A glutamate sat on a strand of our target, with an antibody arginine from each chain resting against it. That target was a DUF503 domain-containing protein from Sporosarcina, and the binder was an antibody Fv. Every structure and binding effect here was computed rather than measured, and could be mistaken.

The target: MIIYAECIFFIPDVHSLKGKRSILKKMTDRVKNEFNVSIAEIDHQDLWQRTTLALVSVASVKAAAEGETKRAIRFLESNPEWEMTDLRLEYY

The starting antibody: VH: QVQLQESGPGLVKPSETLSLTCAVSGYSIRSAGMTGWIRQPPGKGLEWIGSIFALGSTRYNPSLKSRVTISVDTSKNQFSLKLSSVTAADTAVYYCAGPQSLLERSYNWGQGTLVTVSS VL: QSVLTQPPSVSAAPGQKVTISCSGSSSNGGYNFVSWYQQLPGTAPKRLIYDNKKQPSGIPDRFSGSKSGTSATLGITGLQTGDEADYYCGTHDRKRAIVFGGGTKLEIK

Structure prediction before any mutation:
Amino acid sequence: MIIYAECIFFIPDVHSLKGKRSILKKMTDRVKNEFNVSIAEIDHQDLWQRTTLALVSVASVKAAAEGETKRAIRFLESNPEWEMTDLRLEYY
Amino acid sequence: QVQLQESGPGLVKPSETLSLTCAVSGYSIRSAGMTGWIRQPPGKGLEWIGSIFALGSTRYNPSLKSRVTISVDTSKNQFSLKLSSVTAADTAVYYCAGPQSLLERSYNWGQGTLVTVSS
Amino acid sequence: QSVLTQPPSVSAAPGQKVTISCSGSSSNGGYNFVSWYQQLPGTAPKRLIYDNKKQPSGIPDRFSGSKSGTSATLGITGLQTGDEADYYCGTHDRKRAIVFGGGTKLEIK
């Protein structure tokens, strides 16, 4: 089972690409270290207040892959510095 | 082809709960993560009610938050709105909205359903 | 308080160009992404523009969006009588709510 997720975030109080990248690095490093997922920014790299993150997880059991993906997304949402504005999930 | 279709009672009595369902066809809402409800009082502008992600996170308009519940049922490919303690001010056309395509991030709106609050 | 201000109406002749503005206050503007919606008479709104300037599939190139500071603009060229509609901007404000402008009626003379 492969789960693919795209998350779009709005970052209301950032005023530079450097400020955005600091938030991204903090959050994506935590996801890489704490969850069994791969993560990368895949769109809006040139925008201060917007980012699209992709996550991929694989597991032998559907429930395990969904659980890991859900936990990673809930962790991303827990950051008060940004707001998830869209989510897309694909199941393979 | 993606379609969103609202359904529910067109007439609701004051103080009761307005309850609407949005049926989605053309894609699985399990895959399309954000859906929502918007309303438009007759002759007036658009007002966002709230949104829900397929995994259950909700966001509500602060002016309505105490009265609104939005839920998703991925097995039925539906999401729903409940608005409690309605008054005549809640009379509006109610639209559901969600992604048209996961690749394009475009949004489809349902055709809308008029809900009248009257005794 | 989050407010998106649009002119109540604009008008132009067929074939001409028109712009519709959407201005936010400092509490909700400047850095937000903006969407634009067309509502033809008696129909549901349709998204024309998202992320300030991006078009969904199936939207003619004569619809364009831009944003500078706290102001966003919808541009429509080659106006047709079928473009007569209400146009709304929408965005997220800093209080994490979705807000719409009051709408602009486009009249084709």

I'll label antibody residues VH or VL, numbered sequentially along each chain; unlabelled numbered residues, like our glutamate, Glu83, belong to the target.

## Step 1

The VH Met34→Thr + VH Tyr107→Phe variant was predicted to bind more strongly, and became the best design so far. In CDR-H1, methionine had only grazed the target; threonine nestled against Asp86, hydrogen-bonding to it and to the Leu87 backbone. VL Asn32 also gained contacts from Leu47 to Gln49. Neither ring at VH 107 engaged steadily, so threonine's hydroxyl seemed the likelier cause, though it was never tested alone.

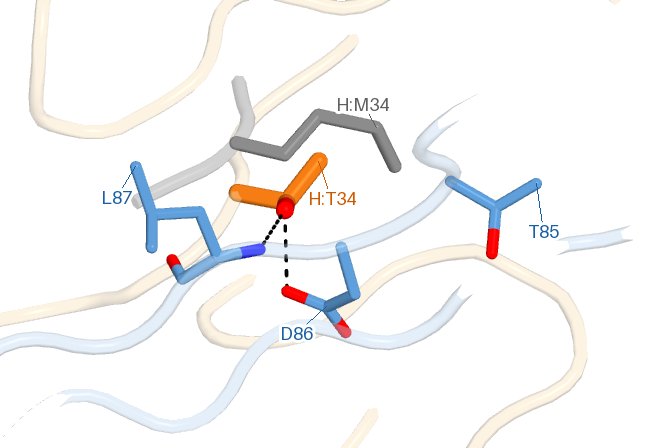
VH Met34→Thr beside Thr85, Asp86 and Leu87, with the old side chain gray, the new orange and the target blue. Dashes in these pictures mark polar contacts in a single prediction; some don't hold up in repeat predictions, and the text doesn't count them.

## Step 2

With VL Asp93→Pro, predicted binding appeared greatly diminished. This CDR-L3 aspartate had merely brushed Phe10, but VL Asn32 now lost its packing against Leu47 and Trp48. Perhaps proline's rigid backbone disturbed the neighboring loops.

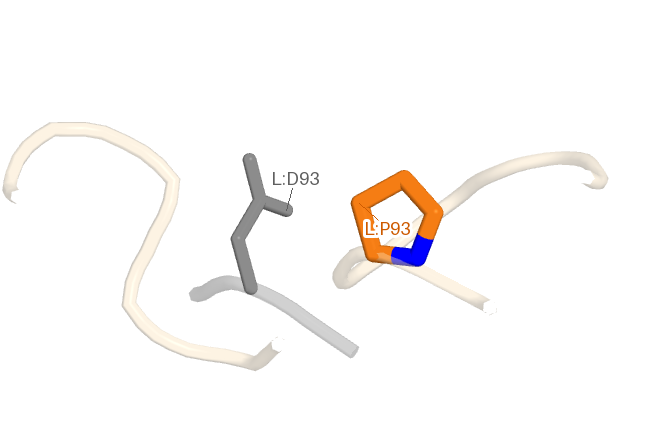
VL Asp93→Pro, with no target residue near enough to draw.

## Step 3

Introduced together, VH Arg59→Thr + VL Asp51→Thr gave a severely compromised computed affinity. The CDR-H2 arginine had paired with Glu83, and the CDR-L2 aspartate with Arg50. Neutral threonine could replace neither salt bridge, though no reliable model of the complex emerged to show the consequences.

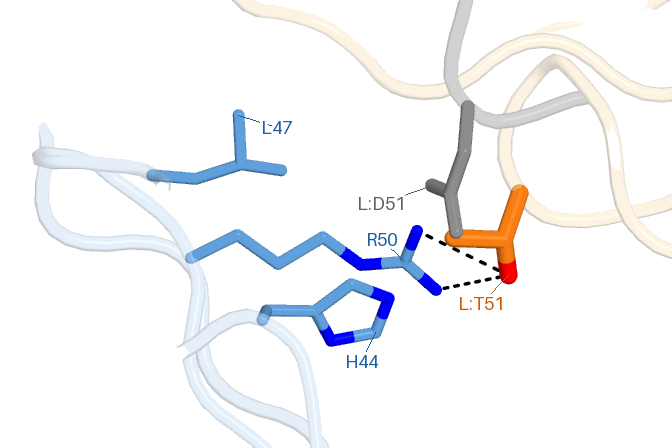
VL Asp51→Thr near His44, Leu47 and Arg50.

## Step 4

Next came VL Asp51→Thr + VL Arg96→Glu, whose predicted binding was far weaker than that of the best design so far. Again the antibody's placement was uncertain. The CDR-L3 arginine had also paired with Glu83, so charge repulsion may have compounded the loss of the Arg50 bridge.

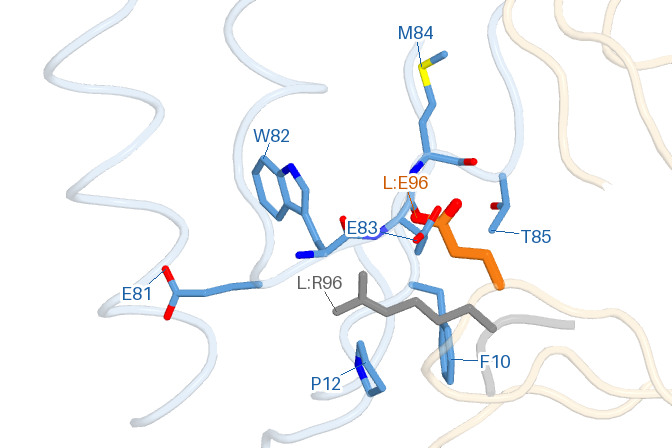
VL Arg96→Glu, laid onto the earlier design's pose, near Pro12 and Glu83.

## Step 5

The VL Asp93→Glu variant was expected to bind about as strongly, and was not kept. VL Lys95 gained a backbone hydrogen bond to Glu83 while VH Arg59 lost its salt bridge there, so gains and losses may have cancelled.

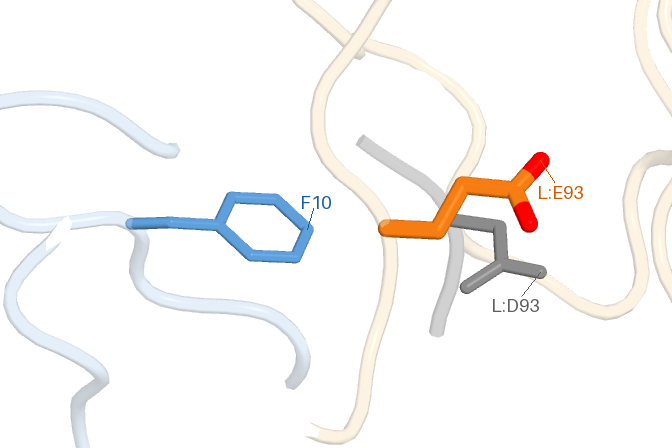
VL Asp93→Glu beside Phe10.

## Step 6

With VL Arg96→Lys, modelled binding appeared essentially unaffected, and arginine stayed. Lysine still lay against Glu83, though without the salt bridge or the hydrogen bond to Pro80's backbone. A long, positive side chain apparently sufficed.

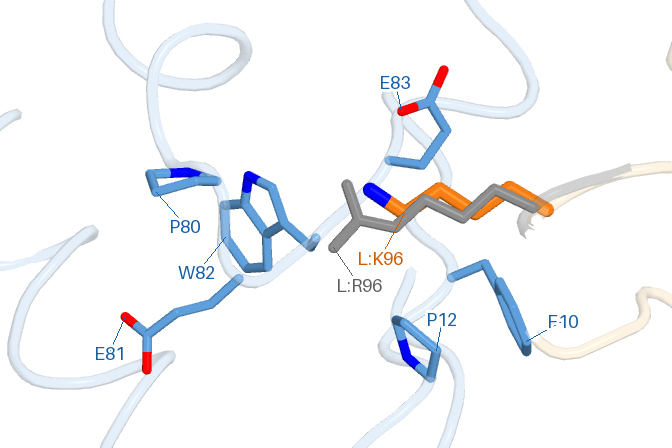
VL Arg96→Lys near Pro12, Pro80 and Glu83.

## Step 7

Introducing VH Arg30→Ser improved the predicted affinity, and the mutation was carried forward. This CDR-H1 arginine had sat near Lys62, positive against positive. Serine made no lasting contact, so the benefit probably came from removing repulsion.

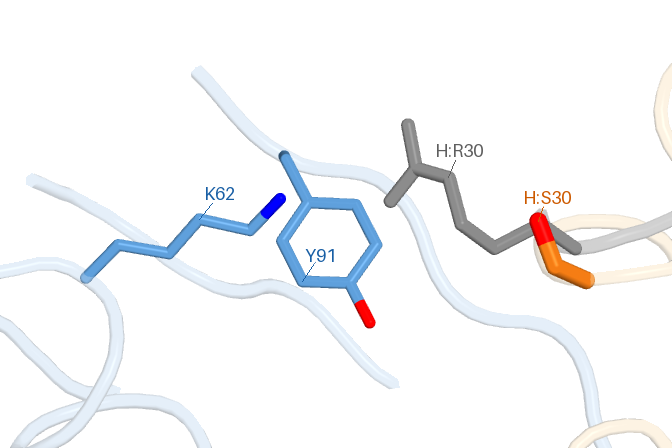
VH Arg30→Ser near Lys62 and Tyr91.

## Step 8

For VL Tyr31→Phe + VL Lys95→Arg, computed binding was stronger than that of the best design so far, and both were kept. Either CDR-L1 ring only skimmed Gln49, and neither CDR-L3 residue held the target steadily. The contacts did not explain this gain.

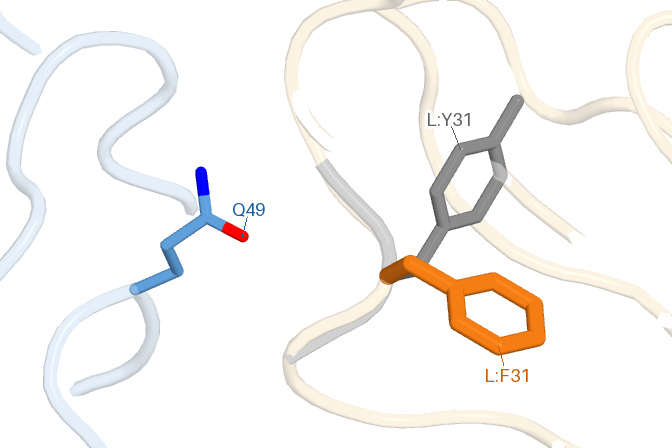
VL Tyr31→Phe beside Gln49.

## Step 9

The VH Ala54→Phe + VH Ser101→Ile variant was predicted to bind much less strongly. Phenylalanine retained alanine's contact with Leu87, but isoleucine in CDR-H3 lost serine's backbone hydrogen bond to Asp86. CDR-H1 lost bonds to Asp86 and Leu89 too, suggesting that added bulk pried it from the strand.

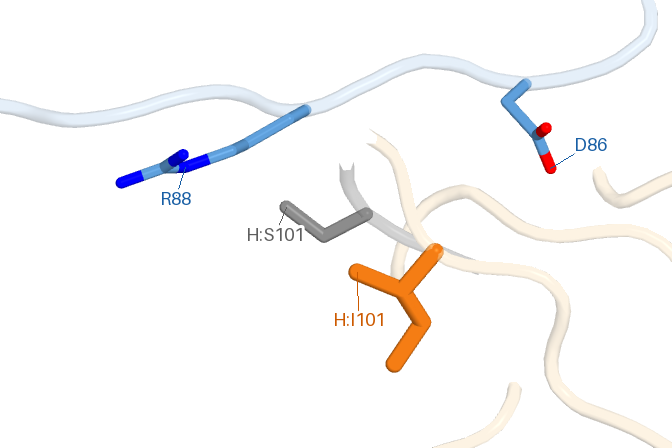
VH Ser101→Ile near Asp86 and Arg88.

## Step 10

In the presence of VH Gly33→Trp, modelled binding appeared diminished. Glycine had lain lightly along the strand, and the large ring hardly reached Leu87. Neighboring contacts rearranged, with VH Thr34 losing its backbone bond to Asp86, perhaps because CDR-H1 had to make room.

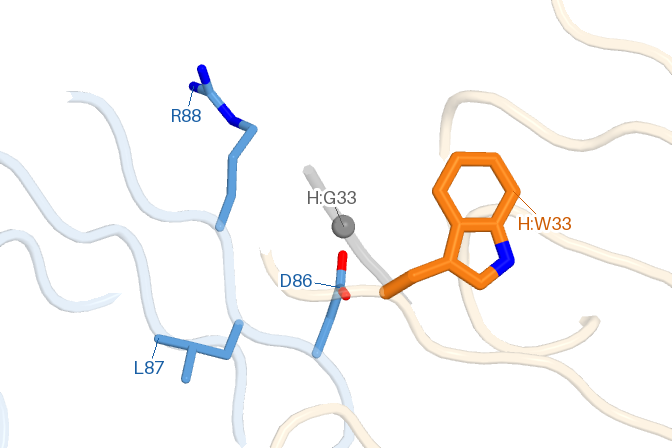
VH Gly33→Trp beside Asp86, Leu87 and Arg88.

## Step 11

Together, VH Leu55→Phe + VL Arg96→Gly gave a much lower predicted affinity. Phenylalanine in CDR-H2 covered the same largely hydrophobic patch as leucine: Lys70, Ile73, Leu87 and Leu89. Glycine surrendered the Glu83 salt bridge and the bonds to the Pro80 and Trp82 backbones, making it the stronger suspect.

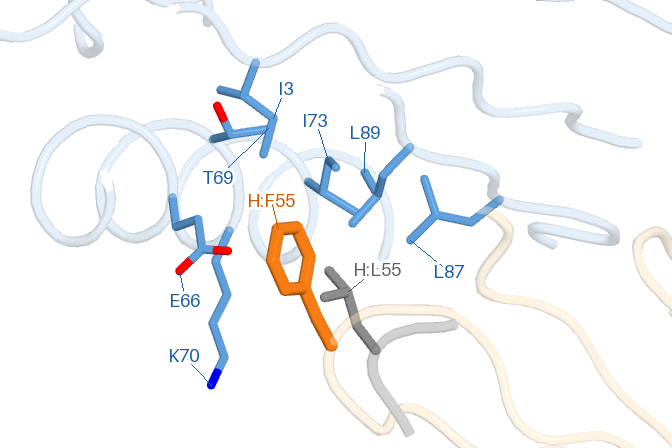
VH Leu55→Phe among Lys70, Ile73, Leu87 and Leu89.

## Step 12

Then came VH Arg59→Lys + VH Ser101→Gly, with computed binding far weaker than that of the best design so far. Lysine kept the charge but scarcely met Glu83. Glycine preserved the backbone bond to Asp86, although CDR-H1 lost strand contacts. Either mutation could have contributed.

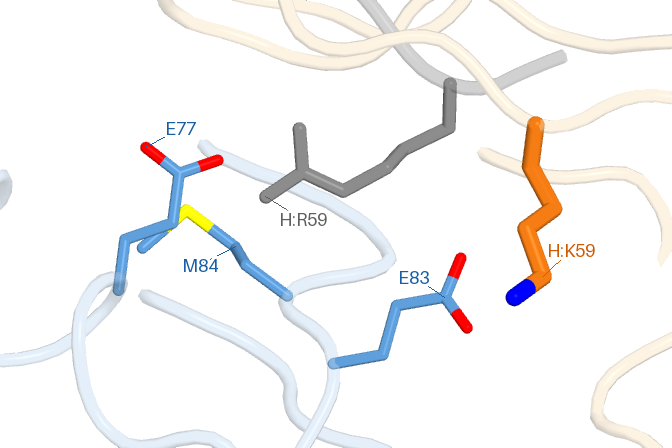
VH Arg59→Lys near Glu77, Glu83 and Met84.

## Step 13

Alone, VL Arg96→Gly was predicted to weaken binding greatly. Arginine's hold on Pro12, Pro80, Trp82 and Glu83 vanished, and VH Arg59 stopped packing against Glu83. So this mutation could have accounted for step 11 by itself.

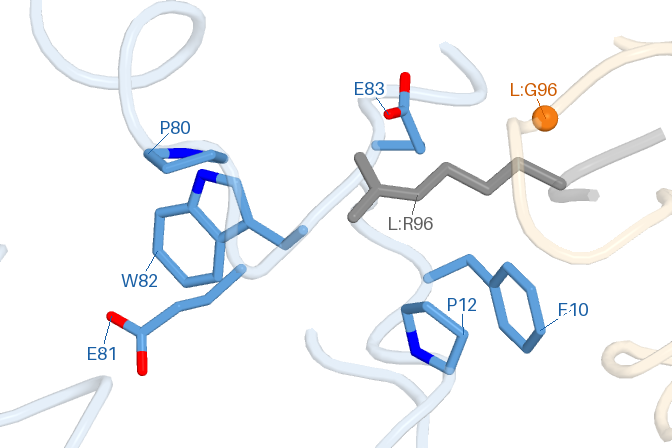
VL Arg96→Gly near Pro12, Pro80, Trp82 and Glu83.

## Step 14

With VH Arg59→Tyr + VH Ser101→Lys, modelled binding appeared sharply diminished. Tyrosine gave up the Glu83 salt bridge, lysine lost the Asp86 bond, and the antibody shifted. Both the lysine and VH Arg105 ended up near Arg88, possibly adding repulsion.

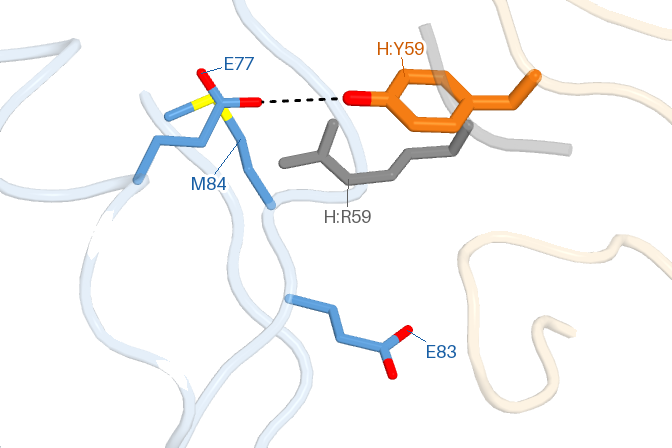
VH Arg59→Tyr near Glu77, Glu83 and Met84.

## Step 15

Introducing VH Ser31→Thr + VH Ala54→Ser compromised the computed affinity. Threonine kept the backbone pairing with Leu89 and added contact with Tyr91, but the new serine lost alanine's packing against Leu87. A hydroxyl may have suited that hydrophobic neighbor poorly.

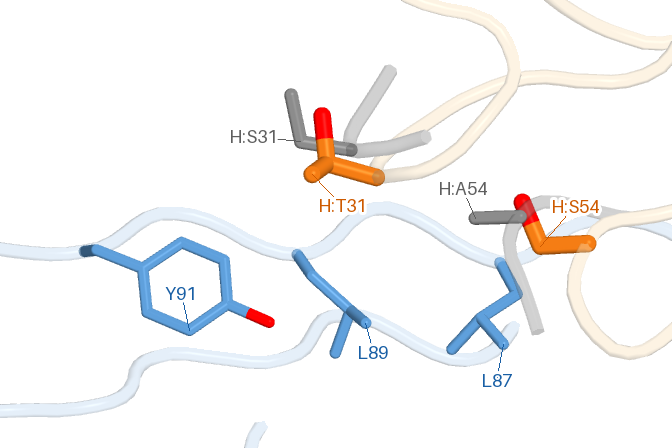
VH Ser31→Thr + VH Ala54→Ser near Leu87, Leu89 and Tyr91.

## Step 16

For VH Gln100→His + VL Arg96→Gly, predicted binding was weaker than that of the best design so far. Histidine in CDR-H3, like glutamine, only grazed the strand, while glycine again forfeited arginine's network. Why the drop was milder than with glycine alone was unclear from the contacts.

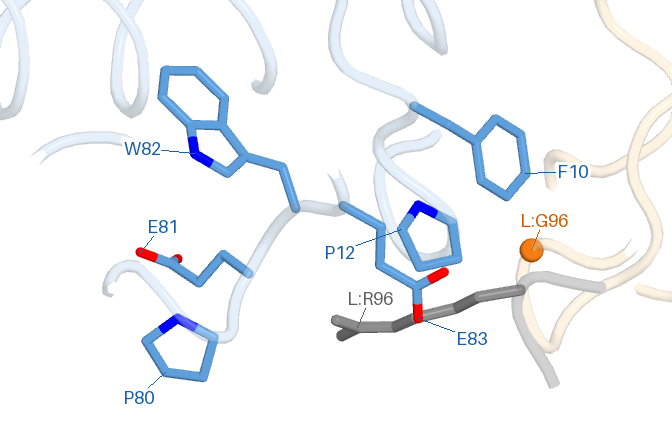
VL Arg96→Gly near Phe10, Pro12 and Glu83.

## Step 17

The VH Arg59→Lys variant was expected to bind much less strongly. Its Glu83 salt bridge disappeared, and VL Arg96 let go of Pro12 and Trp82. Since step 5 had tolerated losing that bridge, arginine's reach and flat packing surface probably mattered beyond its charge.

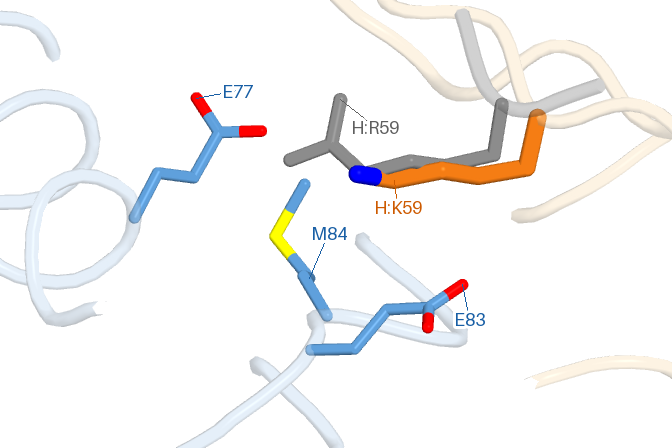
VH Arg59→Lys beside Glu77, Glu83 and Met84.

## Step 18

With VH Pro99→Glu, computed binding appeared greatly diminished. This CDR-H3 proline had made no stable contact, whereas glutamate brought negative charge close to Asp86, and VH Ser31 lost its pairing with Leu89. Repulsion, a reshaped loop, or both could have been responsible.

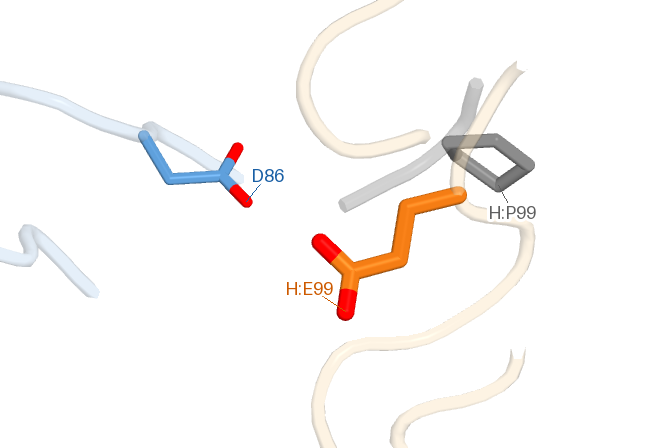
VH Pro99→Glu near Asp86.

## What this target wanted

The best design overall emerged at step 8 and was predicted to bind far better than the start. It carried VH Arg30→Ser + VH Met34→Thr + VH Tyr107→Phe + VL Tyr31→Phe + VL Lys95→Arg.

Its sequence: VH: QVQLQESGPGLVKPSETLSLTCAVSGYSISSAGTTGWIRQPPGKGLEWIGSIFALGSTRYNPSLKSRVTISVDTSKNQFSLKLSSVTAADTAVYYCAGPQSLLERSFNWGQGTLVTVSS VL: QSVLTQPPSVSAAPGQKVTISCSGSSSNGGFNFVSWYQQLPGTAPKRLIYDNKKQPSGIPDRFSGSKSGTSATLGITGLQTGDEADYYCGTHDRRRAIVFGGGTKLEIK

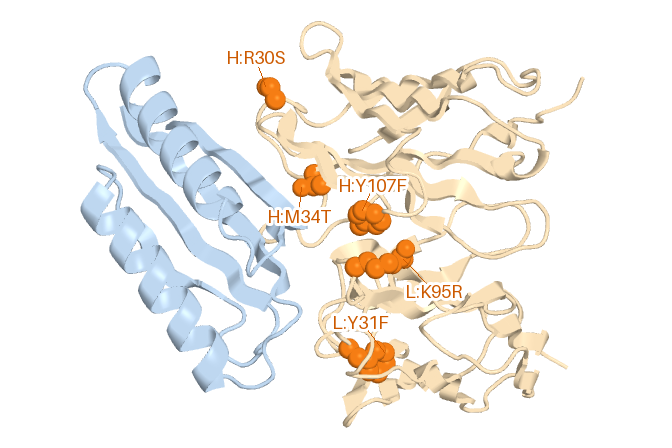
The final complex, with the target pale blue, the antibody pale orange and the mutated side chains as orange spheres.

So what should you take away? First, the predictions favored a close fit along the strand from Asp86 to Leu89, with small residues supplying hydrogen bonds: VH Ser31, VH Thr34 and VH Ser101. Beside them, VH Phe53, VH Ala54 and VH Leu55 provided nonpolar packing.

Second, they favored long, positive side chains around Glu83: arginine at VH 59, and arginine or lysine at VL 96. Farther along, VL Asn32 and VL Phe33 lay against the Leu47 loop, while VL Asp51, VL Lys54 and VL Arg94 paired with Arg50, Asp43 and Asp13, respectively, though none was tested alone.

Finally, they argued against like charges near Lys62 or Asp86, proline at VL 93, glycine at VL 96, and bulky replacements for the small residues lining the strand.